Researcher: The surface this binder covers is mostly helical, with a few loops, and belongs to a DUF2695 domain-containing protein from Actinomycetes.

The target sequence is: MTHTPATEAEEFVAELAEALTAPDPGECVFCYLARMTGQFGCDTTPRWARRWRERCAPRATALLRRLAARGGFCDCEVFLNGWSYRADLLVLDPDSGLLDWPLEDPACEGVRAGSTQGCALWVPRRRDR

The starting minibinder, 63 residues long, is: RKRFTRKQKRILRRYIRRLFALFERWVDVFDFRDFDDGDDDGDDYELFRRYKDFLAKLLRRLI

The predicted pose of the binder on its target:
């Protein structure tokens, strides 16, 4: 690789991006997705789920398919369709009368290395009734 | 958008110092004159601003 101004700039930016977006040790996939989409947004792809898999559970090659099977075709749809915080973590919005996510993310309760399960904060959403 | 965490803010402060060090090494080597309108010869602020904008575009593509 030739060491030029352009390649140094690209390496610098790549290092910064990695450092800002690294999963925390033991952080489950859903806490990571909530944190990343909250800070950086969803780009209509499963980019944060893919990154989490690559860094935390590289052998879990079916993860994105499992997320999509519950309607999670991008990172935000994971929460719209597939999984939610436990109901006891939600807060009442007095203006709407509906339960909503807490203002501050609850701390991830952790998962074993390589696990693709949600930590104890998360439950699968109910299917249609 | 949610705020950055304390850990992320420390990372950014460290990388800001590296950004300045990288700029100082490149300001004398990197020719920005392809975008020069002739008015700002020797203006290090304009060269730094162009460099900052380039890095910001790269970062937005990665995040």

Modeller: Every structure and binding effect here is a model's prediction, with nothing measured. The starting design has no reliable placement on the target. Edits are always to the binder, and each mutant is compared with the template, the best design so far.

Researcher: What comes of lysine 7 to arginine, leucine 19 to isoleucine, phenylalanine 54 to tyrosine and leucine 62 to tyrosine?

Modeller: A predicted gain, making this mutant the template. The binder now settles into place. On its first helix, Arg7 forms a salt bridge with target Asp24, and Ile19 rests against target Phe12. On its second, Tyr54 grazes target Ala9, while Tyr62 covers target Val13 and Ala14 and hydrogen-bonds to Glu10. Tyrosine's ring and hydroxyl plausibly suit that mixed patch, though no single edit can be credited.

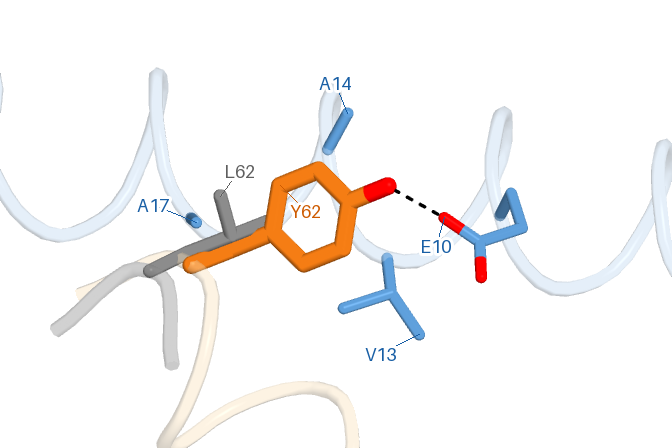
Leucine 62 to tyrosine, with the old side chain gray, the new one orange, and target Glu10, Val13, Ala14 and Ala17 blue. The close-ups each come from a single predicted structure, whose polar contacts are dashed; the text goes by what most predictions agree on, which may be fewer bonds.

Researcher: And leucine 12 to phenylalanine with tyrosine 54 to alanine?

Modeller: The predicted loss is large, and the binder's placement becomes uncertain. Its Leu12 lay against target Leu16 and Leu20, where a rigid ring may fit poorly. Alanine also removes the ring that brushed target Ala9.

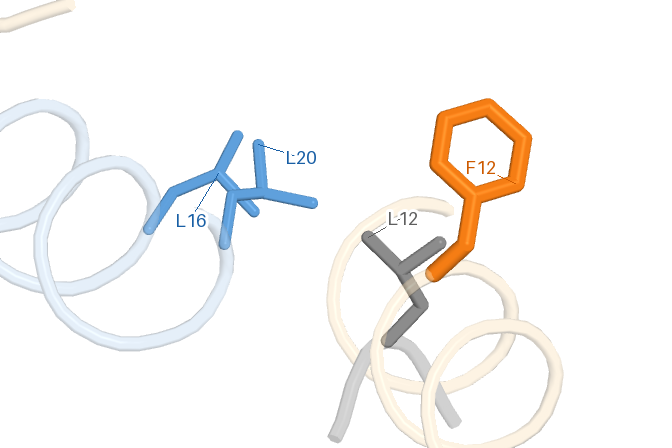
Leucine 12 to phenylalanine, beside target Leu16 and Leu20.

Researcher: What about leucine 12 to valine, leucine 55 to arginine and arginine 61 to leucine?

Modeller: Again a large predicted loss, with no dependable pose. Valine may be too short to reach the target's two leucines. Arg55 puts a charge where the binder lightly touched nonpolar target Ala9 and Val13, and Leu61 removes one near target Glu10.

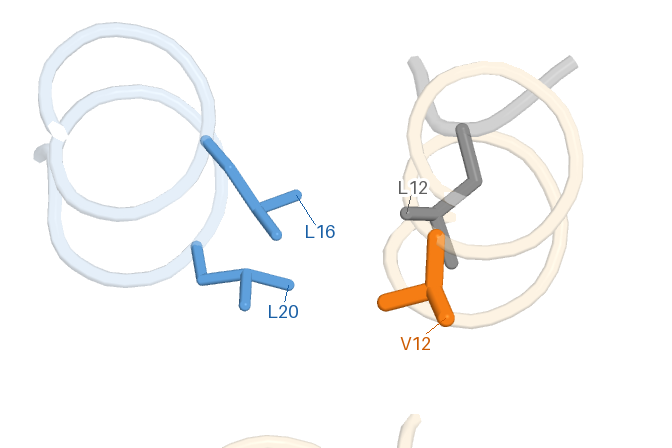
Leucine 12 to valine, with target Leu16 and Leu20.

Researcher: Take arginine 1 to glutamine, threonine 5 to serine, tyrosine 15 to glutamate and tyrosine 62 to arginine.

Modeller: That is a predicted loss, and the pose is unresolved. Binder positions 1 and 5 only skimmed the target around Gln39, so the tyrosines seem likelier causes. Tyr15 covered target Phe12, Glu15 and Leu16, hydrogen-bonding to Glu15, which a glutamate could repel. Arg62 gives up the ring over target Val13 and Ala14.

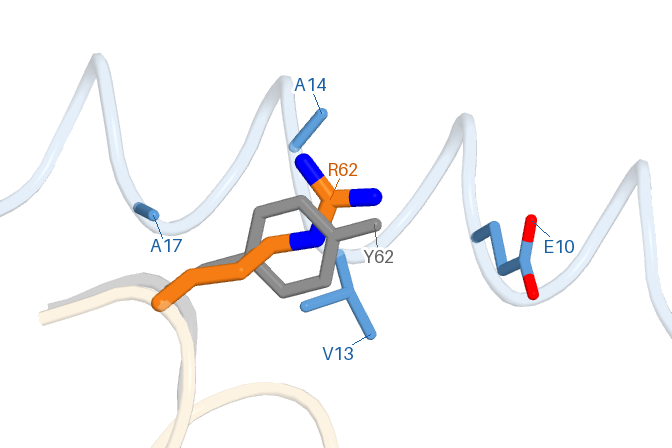
Tyrosine 62 to arginine, near target Glu10, Val13, Ala14 and Ala17.

Researcher: How about isoleucine 11 to leucine, valine 29 to tyrosine and arginine 61 to methionine?

Modeller: Predicted binding is essentially unchanged, so the template stays. Leu11 meets target Ala19 as isoleucine did. Tyr29 keeps target Pro5 and adds Thr4, while Met61 drops a faint contact with target Glu10. These positions may be tolerant, or the effects may cancel.

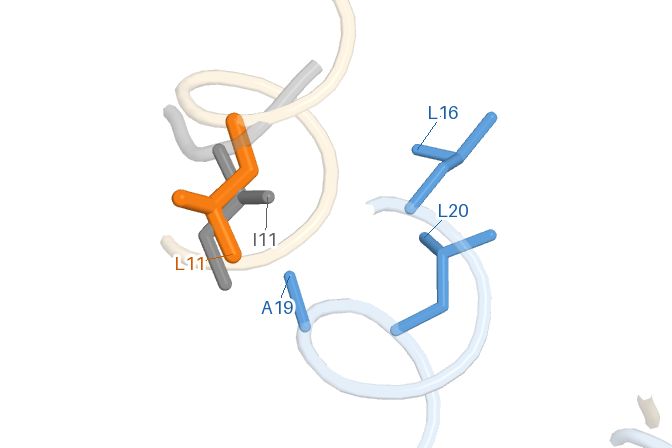
Isoleucine 11 to leucine, among target Leu16, Ala19 and Leu20.

Researcher: Suppose we combine leucine 12 to alanine, arginine 61 to leucine and tyrosine 62 to leucine.

Modeller: A large loss is predicted, and the binder finds no clear position. Alanine offers target Leu16 and Leu20 only a methyl group, and neither new leucine can hydrogen-bond to target Glu10. Both helices probably lose support.

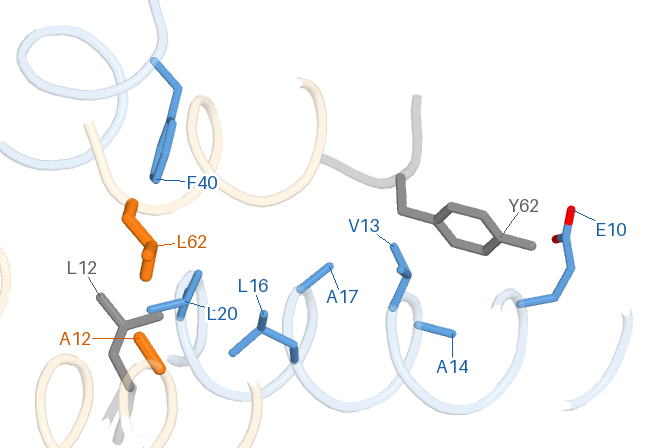
Tyrosine 62 to leucine and leucine 12 to alanine, with the mutant laid onto the earlier pose near target Glu10, Val13, Leu16 and Leu20.

Researcher: What follows from arginine 6 to alanine, valine 29 to serine and leucine 58 to isoleucine?

Modeller: A predicted gain, and a new template. The edited sites explain little: binder position 6 has no lasting contact either way, Ser29 loosens against target Pro5, and Ile58 keeps target Ala9, Glu10 and Val13. Elsewhere, binder Leu55 closes onto target Ala9 and Val13, and binder Arg61 forms a salt bridge with target Glu10. Binder Trp26 and Leu59 leave target Ala9 and Leu16, respectively. The second helix may be seated better.

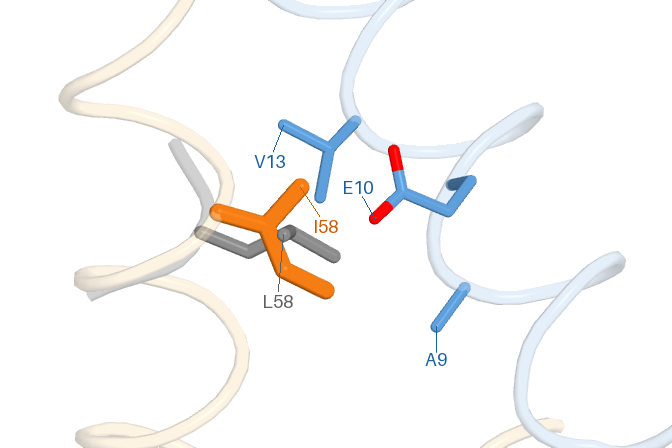
Leucine 58 to isoleucine, against target Ala9, Glu10 and Val13.

Researcher: And glutamine 8 to proline with isoleucine 19 to phenylalanine?

Modeller: This mutant brings a predicted gain and becomes the template. Gln8 hydrogen-bonded to target Gln39 and the Leu20 backbone, whereas Pro8 simply leans on Gln39. Proline is often tolerated in a helix's first turn. Phe19 keeps the contact with target Phe12, now between two aromatic residues. Binder Lys2 releases target Gly38 and Gln39, but binder Arg3 gains a salt bridge to target Asp105, and binder Arg7 and Ile11 reach target Arg35 and Leu20, respectively. Either edit could be responsible.

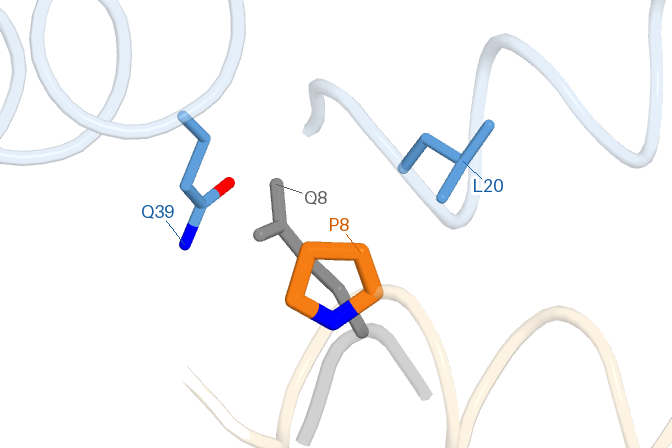
Glutamine 8 to proline, with the old binder laid onto the new pose beside target Leu20 and Gln39.

Researcher: What of threonine 5 to serine, aspartate 28 to arginine and aspartate 31 to glycine?

Modeller: The result is a predicted gain, and all three carry into the template. In the binder's opening loop, Ser5 hydrogen-bonds to target Gln39, which threonine only brushed. Binder Leu59 also reaches target Leu20. Positions 28 and 31 make no persistent contact before or after, though shedding negative charge might help against an acidic target.

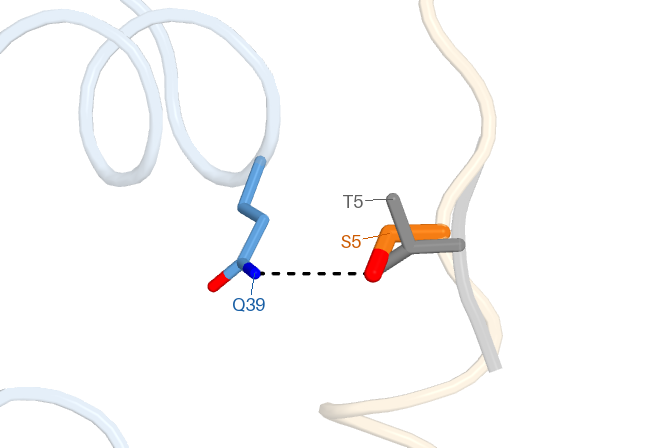
Threonine 5 to serine, next to target Gln39.

Researcher: Consider proline 8 to threonine, leucine 22 to asparagine, tyrosine 54 to tryptophan and isoleucine 58 to tyrosine.

Modeller: They give a large predicted loss. Thr8 gains a hydrogen bond to target Gln39, but polar Asn22 gives up leucine's contact with target Phe12. Trp54 moves from target Ala9 to Val13, and Tyr58 leaves target Glu10 and only skims Val13, suggesting the larger rings fit badly. Binder Trp26 gains target Pro5 and Glu8, but binder Arg3 loses target Ala34, Trp101 and Asp105.

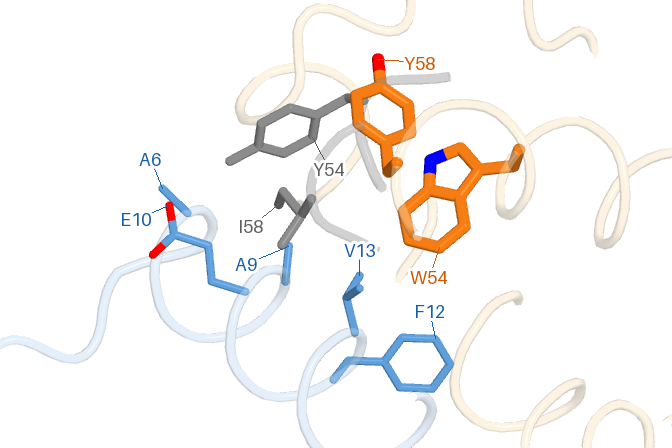
Isoleucine 58 to tyrosine and tyrosine 54 to tryptophan, by target Ala9, Glu10 and Val13.

Researcher: How do tyrosine 15 to tryptophan, phenylalanine 19 to methionine and tyrosine 54 to tryptophan fare?

Modeller: The prediction is a large loss, which the contacts don't explain. Trp15 retains target Phe12, Glu15, Leu16 and Ala19, Met19 retains target Phe12, and Trp54 adds target Ala6 to Ala9. Touching the same residues need not mean fitting them equally well.

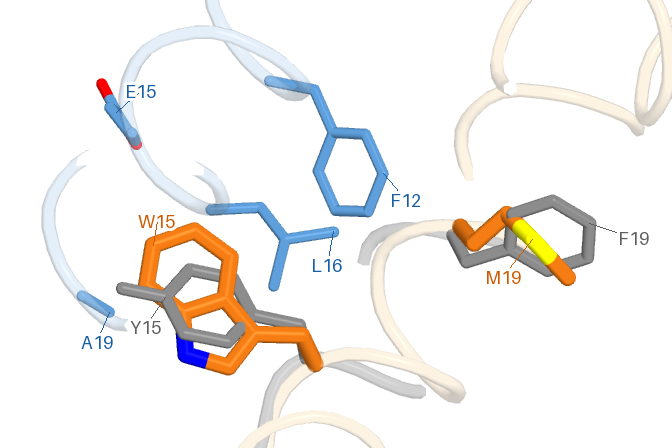
Tyrosine 15 to tryptophan and phenylalanine 19 to methionine, with target Phe12, Glu15, Leu16 and Ala19.

Researcher: What happens with arginine 7 to leucine, isoleucine 11 to valine, isoleucine 58 to leucine and tyrosine 62 to arginine?

Modeller: Predicted binding suffers a large loss. Leu7 cannot keep the salt bridge to target Asp24, and the shorter Val11 loses target Ala19 and Leu20. Binder Arg3 again lets go of its partners. Leu58 and Arg62 preserve their contacts, and Arg62 even adds a salt bridge to target Glu10, so the damage probably lies around the first helix.

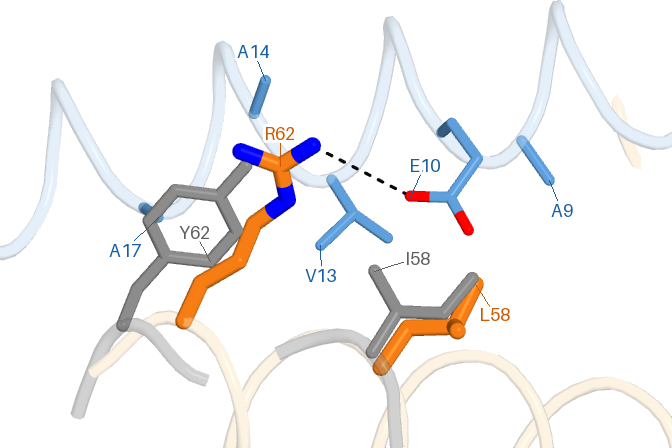
Tyrosine 62 to arginine and isoleucine 58 to leucine, along target Glu10, Val13, Ala14 and Ala17.

Researcher: And serine 5 to leucine with tyrosine 54 to valine?

Modeller: That pair produces a large predicted loss. Leu5 touches target Gln39 but has no hydroxyl for the hydrogen bond, and Val54 falls away from target Ala9. Binder Ile63 picks up target Thr21, while binder Arg3 and Leu59 lose target Trp101 and Leu20, respectively.

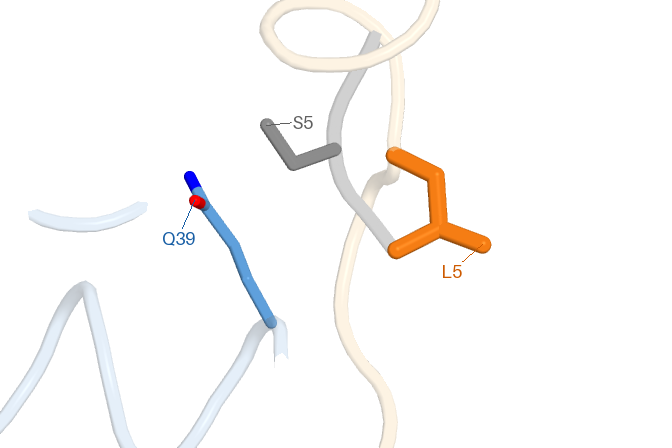
Serine 5 to leucine, beside target Gln39.

Researcher: What about tyrosine 15 to leucine, serine 29 to glutamine, tyrosine 51 to lysine and isoleucine 63 to leucine?

Modeller: A large predicted loss, with no trustworthy placement. Binder Ser29 and Tyr51 only grazed target Pro5 and Ala9. Ile63, at the binder's tip, lay against target Phe40, with its backbone hydrogen-bonded to target Arg47, a bond leucine could in principle keep. Removing Tyr15's broad ring is a plausible cause, but it isn't isolated.

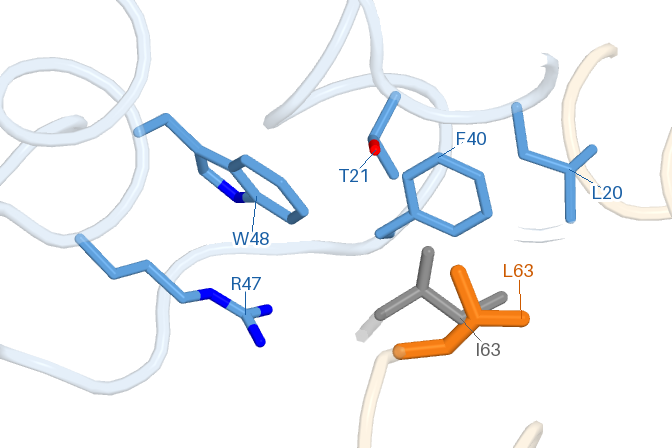
Isoleucine 63 to leucine, near target Phe40, Arg47 and Trp48.

Researcher: How does proline 8 to arginine do alongside leucine 12 to valine?

Modeller: The mutant shows a large predicted loss. Arg8 hydrogen-bonds to the backbone of target Gln39, but Val12 no longer reaches target Leu16. Binder Arg3 and Leu59 also lose target Ala34 and Leu20, respectively. An added polar bond apparently cannot offset the looser fit.

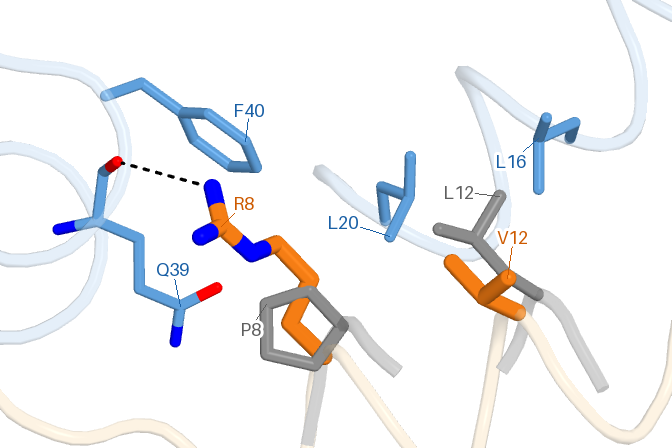
Proline 8 to arginine and leucine 12 to valine, with target Leu16, Leu20, Gln39 and Phe40.

Researcher: And proline 8 to alanine, arginine 18 to tryptophan and isoleucine 58 to glutamate?

Modeller: Here the model predicts a large loss and cannot place the binder securely. Ala8 replaces the ring against target Gln39. Arg18 lay along target Phe12 and formed a salt bridge with Glu15, which tryptophan cannot do. Glu58 brings a negative charge to where isoleucine met target Val13 and Glu10, probably repelling the latter.

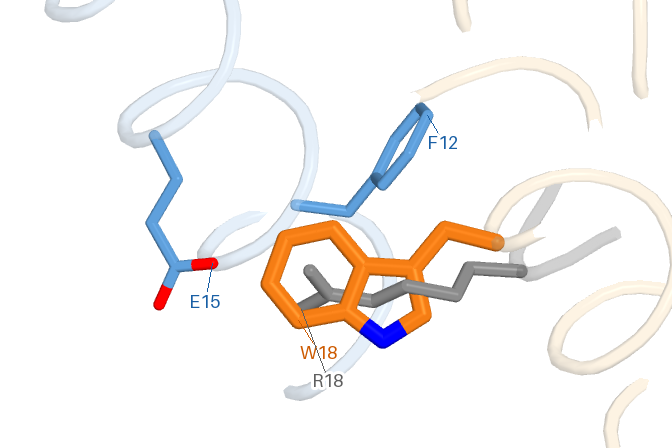
Arginine 18 to tryptophan, beside target Phe12 and Glu15.

Researcher: Which design comes out best overall?

Modeller: The template that took on Ser5, Arg28 and Gly31. It shows a large predicted gain over the start, and its interface is modelled with confidence.

Its sequence is: RKRFSARPKRILRRYIRRFFALFERWVRSFGFRDFDDGDDDGDDYELFRRYKDYLAKILRRYI

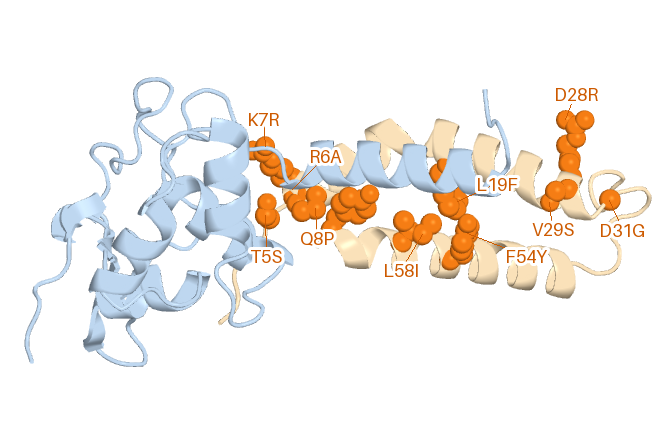
The whole final complex, with the target pale blue, the binder pale orange and the side chains that differ from the start as orange spheres.

Researcher: So what does this target want from a binder?

Modeller: The predictions favor two helices covering the nonpolar stripe of target Ala9, Phe12, Val13, Leu16 and Leu20. The binder supplies aliphatic side chains in Ile11, Leu12, Leu22, Leu55, Ile58 and Leu59, and rings in Tyr15, Phe19, Tyr54 and Tyr62, with Ile63 reaching target Phe40. Around the rim, binder arginines 3, 7, 18, 25 and 61 pair with target Asp105, Asp24, Glu15, Glu8 and Glu10, respectively. Binder Ser5 and Pro8 offer target Gln39 a small hydroxyl and a compact ring.

They disfavor resizing binder Leu12, replacing its Pro8, Tyr15 or Tyr54, and placing acidic side chains opposite the target's glutamates. Because edits always came in groups, each of these preferences is an inference.